Student: Which surface of the target does this nanobody cover?

Tutor: It covers a helix and the neighbouring loops and strands of the single-stranded DNA-binding protein from a 16SrIII phytoplasma, a patch of mixed aromatic and charged side chains. All the structures and outcomes we discuss are computed, not measured.

Student: Here is the target sequence: MINKVILVGRITKDPELYFINGNIPLVRFILAVNRNFINNEGDKEADFIRCVVWNKIAENLFKYVVKGSLIGVEGRIKVNVIDKDKEEKKFITEVQCQSIQYLDFKKEK

And here is the starting nanobody: EVQLQESGGGLVQAGGSLRLSCAASGSTFNIPIMGWYRQAPGKQREVVAVIRKDGSPRYVDSVKGRFTISRDNAKNTVYLQMNSLKPEDTAVYYCNVAISIRNPLEEWGKGTLVTVSS

Predicted starting complex, target first:
Amino acid sequence: MINKVILVGRITKDPELYFINGNIPLVRFILAVNRNFINNEGDKEADFIRCVVWNKIAENLFKYVVKGSLIGVEGRIKVNVIDKDKEEKKFITEVQCQSIQYLDFKKEK
Amino acid sequence: EVQLQESGGGLVQAGGSLRLSCAASGSTFNIPIMGWYRQAPGKQREVVAVIRKDGSPRYVDSVKGRFTISRDNAKNTVYLQMNSLKPEDTAVYYCNVAISIRNPLEEWGKGTLVTVSS
């Protein structure tokens, strides 16, 4: 079944690299995706999209990306279910990133 | 065409310190990112620390507070000061440089062995 997400946005903080089970690298991050309009107050609004990336792509994100970096994201929607006390389910929607494009060239690091 | 030469590895007791260095030579005009990776026996090579041209360091959690990465841009040399070493830090340590961020082009050193005994 079709499940595809394509985003261009800026990462909201420096990436942090974590290891699941001591072996599998991962980065969770928030991508700020600007809307194509300015609201009535003259402000530009953004959507803040929860993203996750794994393995080599996570290590590369950790290596190459800083707060404010412009990146392209291709991936899929993944809905995680958190079963708390078996009385209430909580649904967390994330973009599972499959590829990352680095779009900032001129930002000195 | 970029050549990387690591040095400073060796045998050290737990709690000890070592300083690794890696000089980049050859056709290196601008090196935006330098870093250290390590590969323990039977494991994948993993990132340890990276440092950008402006001196901004970034570390994996397992080495924060114990390792310090630094670079000398005039010499195209990156350093890793490793303090409070543990046996689990035993690995071959590899220098890595990124030559281009947009199309990541990387060069790797041959590695230097660090052995931490109890």

How do they meet?

Tutor: We number sequentially along each chain, without an antibody scheme. The binder's CDR loops and framework gather around target Phe62, Lys63 and Tyr64, with CDR2 extending to target Asp14 and CDR3 to target Phe105. Each candidate is made from the current lead and compared with it, beginning with this design.

Student: What does Arg102Tyr in the binder's CDR3 do?

Tutor: It is predicted to be tolerated, with no real gain. The arginine rests against target Phe105, whereas the tyrosine only grazes target Lys107, which suggests that the Phe105 contact contributes little. The starting design remains the current lead.

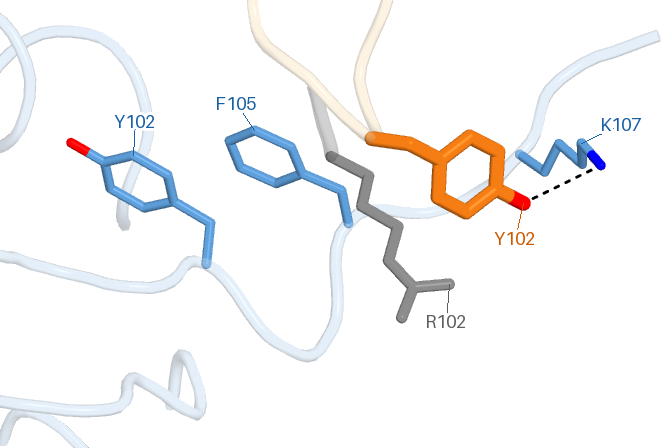
Binder Arg102Tyr near target Tyr102, Phe105 and Lys107, with the old side chain gray, the new one orange and target residues blue. Throughout, dashed lines are the polar contacts of just the one model drawn; some don't hold up in repeat predictions, and the text doesn't count them.

Student: What about Lys53Arg in CDR2 together with Ala98Val in CDR3?

Tutor: This candidate is expected to be a much stronger binder and becomes the current lead. Binder Ala98 touches target Tyr64, while the larger, branched valine meets both Tyr64 and Lys63, plausibly filling spare room beside the helix. Binder position 53 goes from brushing target Lys109 to brushing Glu108 as well. The pair alone cannot tell us which substitution is responsible.

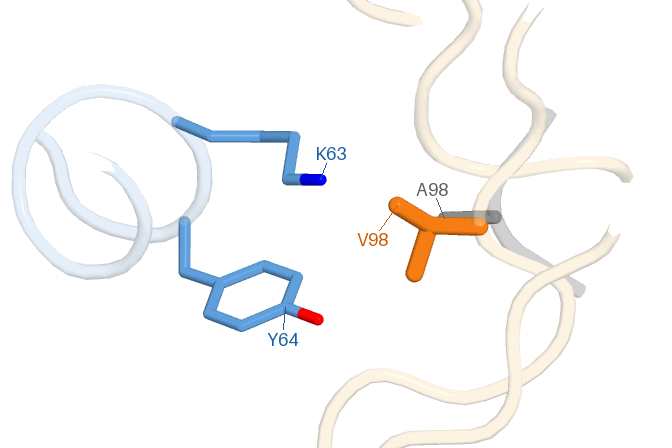
Binder Ala98Val beside target Lys63 and Tyr64.

Student: How does Arg58Ser in CDR2 fare?

Tutor: It is predicted to impair binding severely. Binder Arg58 forms a salt bridge with target Asp14, lies against Asp14, Pro15 and Phe62, and hydrogen-bonds to the backbone of Phe62 and Val65. Serine retains only the packing with Phe62, probably because it is too short to reach the polar partners. Arg58 stays.

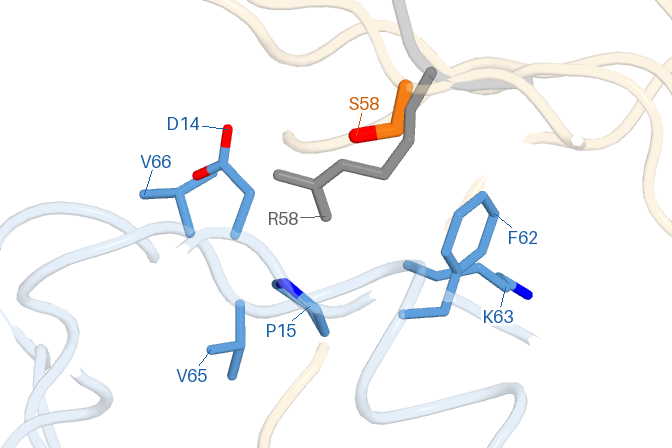
Binder Arg58Ser with target Asp14, Pro15, Phe62 and Val65.

Student: And Val98Ile?

Tutor: The predicted effect is strongly negative, so valine stays. Isoleucine still contacts target Lys63 and Tyr64, but binder Asn96 loses its hydrogen bond to Lys63, and binder Glu106 loses its bond to Tyr64. Binder Tyr37 gains packing against Lys63 as Ile33 loses it. The extra carbon seems to crowd a closely fitted site.

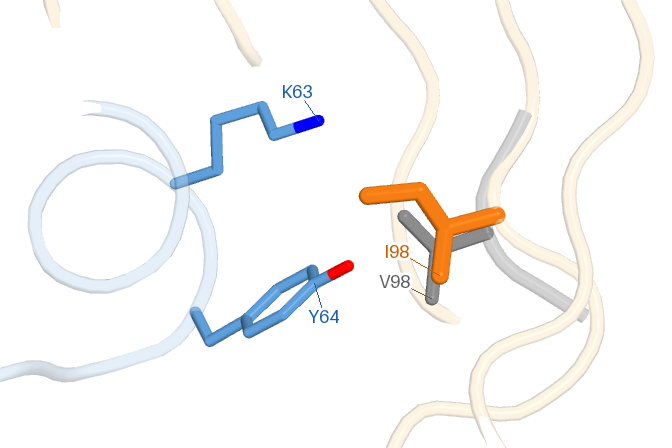
Binder Val98Ile beside target Lys63 and Tyr64.

Student: Suppose we combine Arg58Gln and Arg102Lys.

Tutor: That candidate is predicted to bind far worse and is set aside. It cannot be placed reliably on the target, so its contacts are unknown. Neutral glutamine cannot reproduce the salt bridge to target Asp14, which may matter, but the change at binder position 102 could also contribute.

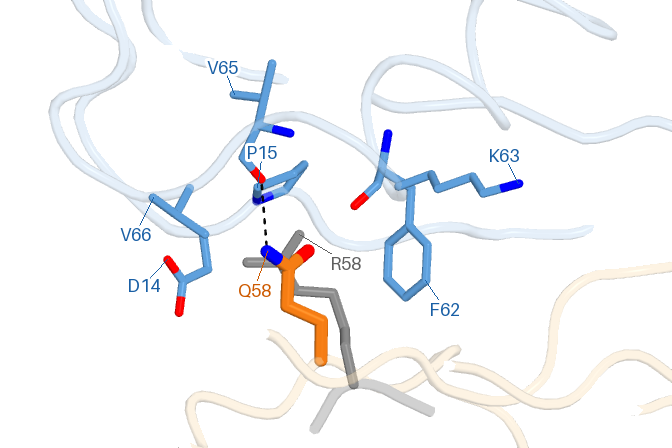
Binder Arg58Gln with target Asp14, Pro15, Phe62 and Val65.

Student: What happens with Asn96Phe in CDR3?

Tutor: The predicted effect is neutral, and the current lead is unchanged. Asparagine hydrogen-bonds to target Lys63, whereas phenylalanine leans against it. Binder Val47 also gains packing with that lysine, while Ile33 and Val98 lose theirs. Lysine has a hydrocarbon stem as well as a charged tip, so nonpolar contact may compensate for the missing bond.

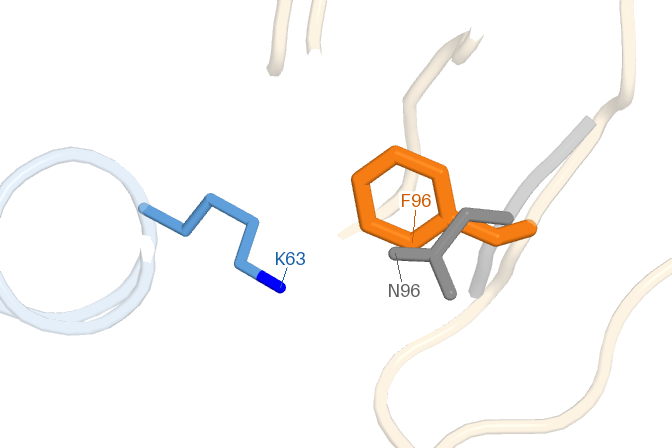
Binder Asn96Phe next to target Lys63.

Student: And Ile33Trp in CDR1 with Pro104Leu in CDR3?

Tutor: Together they are predicted to be very damaging, and neither is kept. Tryptophan contacts target Lys63 and Tyr64 as isoleucine does, and leucine meets Tyr64 more fully than proline. However, binder Arg52 loses its hydrogen bond to the Tyr64 backbone, and binder Val47 no longer rests on target Glu59. The added bulk may displace these other contacts.

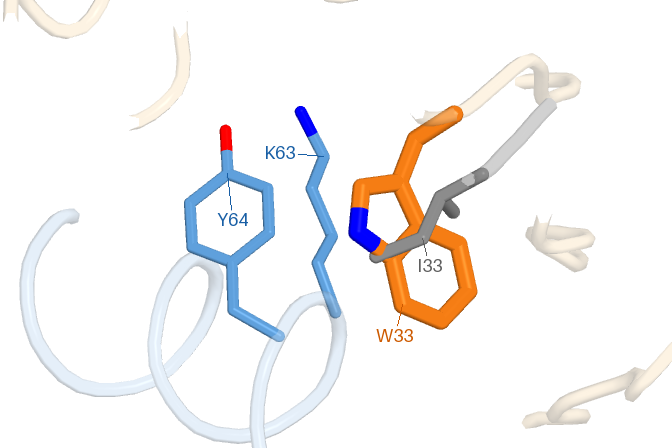
Binder Ile33Trp beside target Lys63 and Tyr64.

Student: What do Val50Trp and Arg53Tyr do in CDR2?

Tutor: This candidate is expected to be a much weaker binder, so the current lead stands. Binder Val50 sits against target Lys63, and Arg53 skims target Glu108 and Lys109, but no trustworthy arrangement emerges for their replacements. Tryptophan may be too large for the space by the helix, though its effect is not isolated.

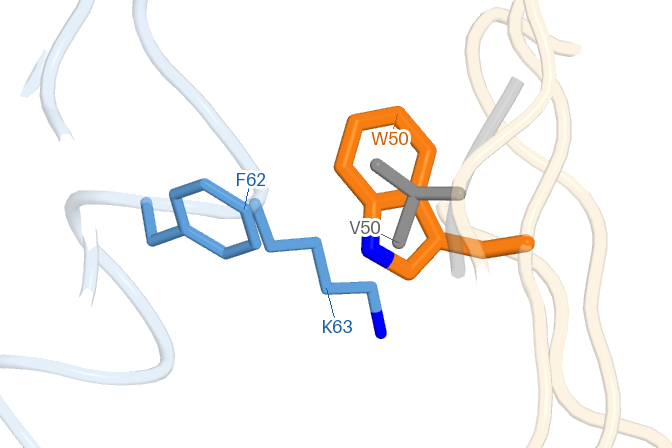
Binder Val50Trp near target Phe62 and Lys63.

Student: How about Asn96Ala?

Tutor: It is predicted to bind much worse and is dropped. The hydrogen bond to target Lys63 disappears, and alanine makes no lasting contact in its place. Binder Ile33 and Val98 also lose their packing with Lys63, but that happens with the tolerated phenylalanine too. The likelier explanation is that position 96 itself needs to engage the lysine, by either bonding or packing.

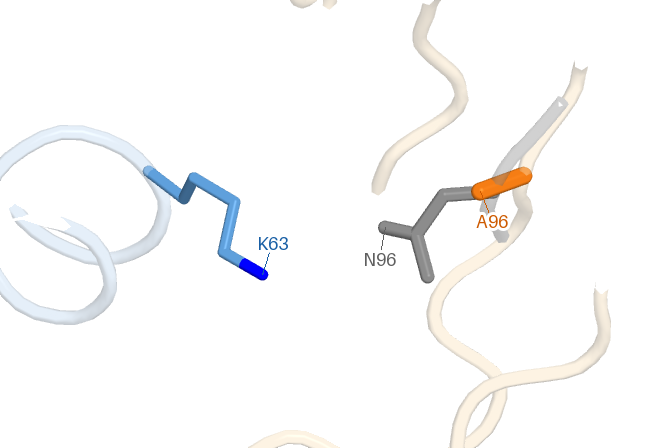
Binder Asn96Ala next to target Lys63.

Student: What follows from Ile33Ser with Arg52Ala?

Tutor: The predicted effect is heavily negative, and neither is carried forward. In the current lead, Ile33 covers target Lys63 and Tyr64, while Arg52 in CDR2 bonds to the Tyr64 backbone and lies against target Val66. The shorter side chains probably give up much of this, although the modelled complex is too uncertain to show it.

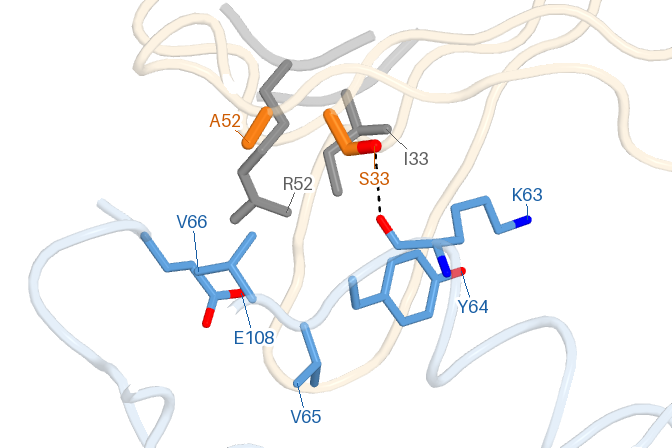
Binder Arg52Ala and Ile33Ser with target Lys63, Tyr64 and Val66.

Student: And Ser56Gly in CDR2 with Ser100Asp in CDR3?

Tutor: The pair is predicted to impair binding, so both serines stay. Neither binder position has a persistent contact with the target before or after, so the contacts do not explain this result.

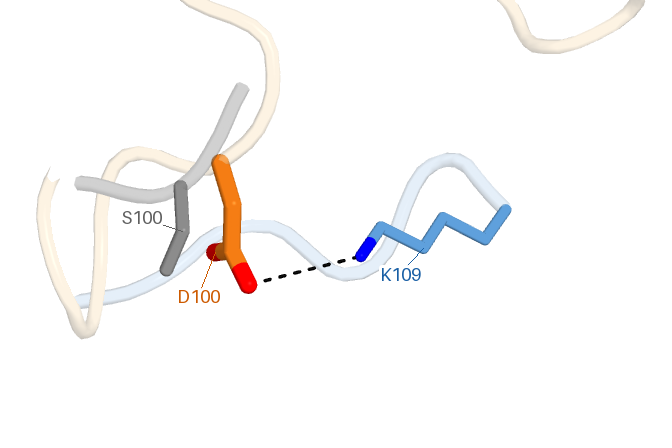
Binder Ser100Asp with target Lys109.

Student: What about Val50Tyr plus Arg52Gly?

Tutor: This combination is predicted to be highly damaging and is not adopted. There is no dependable placement from which to read new contacts. Tyrosine puts a large ring where valine meets target Lys63, and glycine removes the side chain that reaches target Tyr64 and Val66. Either or both could be responsible.

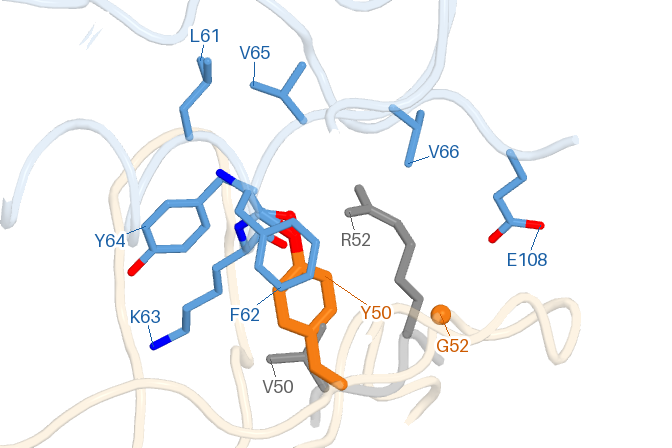
Binder Arg52Gly and Val50Tyr with target Phe62, Lys63, Tyr64 and Val66.

Student: How does Pro104Gln fare?

Tutor: It is predicted to improve binding, and this candidate becomes the current lead. Proline makes only glancing contact with target Tyr64, while glutamine lies against both Tyr64 and target Tyr102. Binder Ile101 also gains contact with target Glu108. A longer, flexible side chain may reach across the two rings while its amide remains compatible with water.

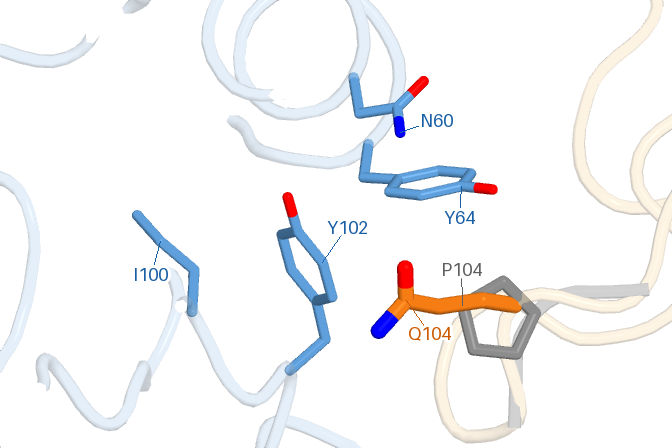
Binder Pro104Gln with target Asn60, Tyr64, Ile100 and Tyr102.

Student: What does Ile33Leu do?

Tutor: The candidate is expected to be a weaker binder, so isoleucine stays. Leucine still touches target Lys63 and Tyr64, and binder Tyr37 gains packing with Lys63. Yet binder Val98 loses that lysine, and binder Val60 loses target Phe19. Moving the branch point of the side chain may shift how the whole nanobody sits.

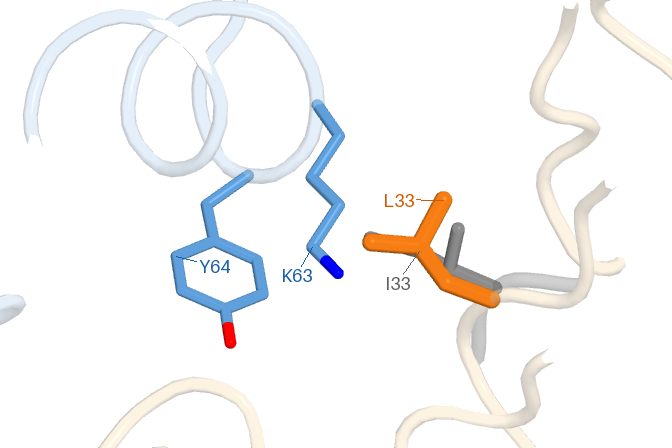
Binder Ile33Leu beside target Lys63 and Tyr64.

Student: And Arg53Lys, which restores the starting residue?

Tutor: It is predicted to be tolerated, leaving the current lead in place. In that lead, Arg53 hydrogen-bonds to the backbone of target Glu108 and rests against Lys109. Lysine keeps only the Lys109 contact, and binder Ile101 parts from Glu108. Since this makes little difference, Ala98Val probably supplies most of the earlier paired gain.

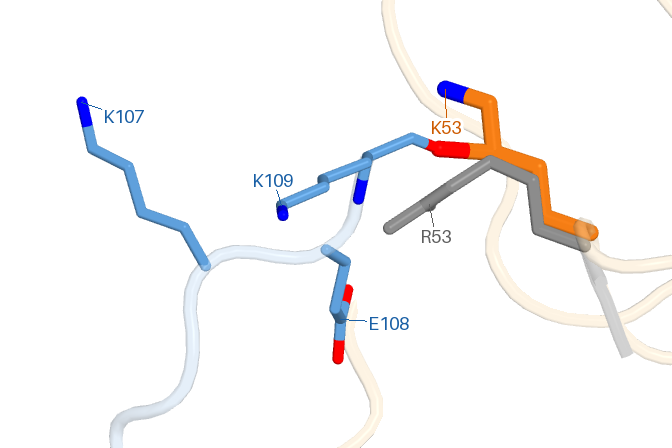
Binder Arg53Lys near target Lys107, Glu108 and Lys109.

Student: What about Pro32Lys in CDR1 with Arg58Lys?

Tutor: This candidate is predicted to bind about as well, and the current lead stands. Either residue at binder position 32 just brushes target Glu108. Lys58 gives up the salt bridge to target Asp14 and the contact with Pro15, but keeps the Phe62 packing and the backbone bonds to Phe62 and Val65. Binder Arg53 also loses its bond to Glu108. Unless Lys32 compensates, reaching the backbone seems more important at position 58 than the salt bridge.

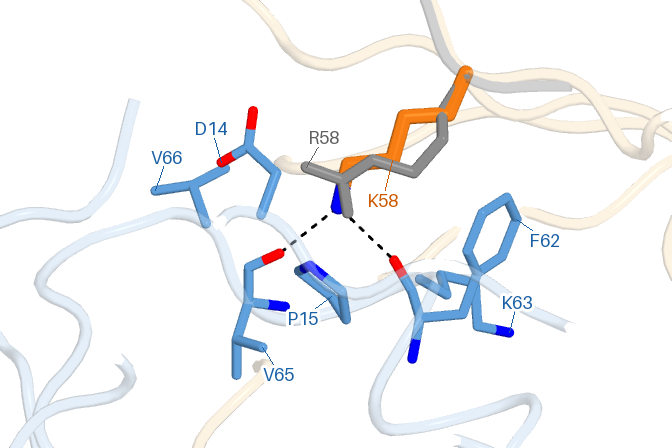
Binder Arg58Lys with target Asp14, Pro15, Phe62 and Val65.

Student: Which design comes out best overall?

Tutor: The one carrying Lys53Arg, Ala98Val and Pro104Gln. It is predicted to bind far better than the start, with moderate confidence in its modelled interface. Its sequence is: EVQLQESGGGLVQAGGSLRLSCAASGSTFNIPIMGWYRQAPGKQREVVAVIRRDGSPRYVDSVKGRFTISRDNAKNTVYLQMNSLKPEDTAVYYCNVVISIRNQLEEWGKGTLVTVSS

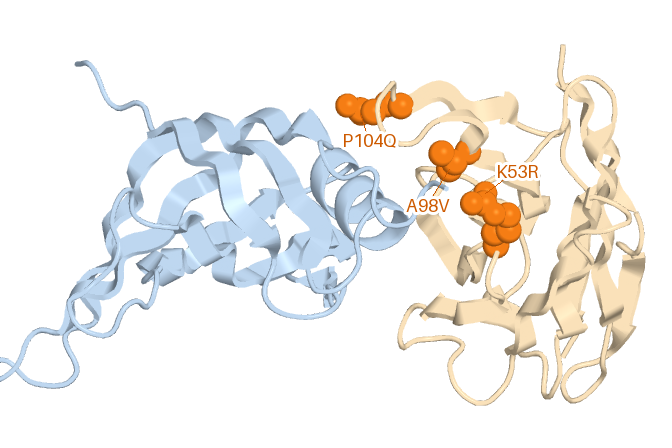
The whole final complex, with the target pale blue, the binder pale orange and the side chains that differ from the start as orange spheres.

Student: So what does this target want from a binder?

Tutor: The predictions favor a close fit around target Lys63 and Tyr64, built from compact, branched hydrophobic side chains at binder Ile33, Val50 and Val98. Binder Tyr37, Asn96 and Glu106 supply polar partners for the lysine, and Glu106 also bonds to Tyr64. Position 96 accepts either asparagine's hydrogen bond or phenylalanine's packing.

Around that centre, they favor a long, positively charged donor at binder position 58 that reaches the backbone of target Phe62 and Val65, and glutamine at 104 against target Tyr64 and Tyr102. Binder Arg52 looks worth keeping for its backbone bond, although the evidence for it, as for Val50, comes only from paired substitutions. Binder positions 53 and 102 appear more forgiving, accepting lysine and tyrosine respectively.

The predictions argue against cutting position 58 down to serine or 96 to alanine and, less certainly, against large aromatic rings at 33 or 50. Even Ile33Leu and Val98Ile are predicted to impair binding, so beside this helix a side chain appears to need a matching shape as well as hydrophobic character.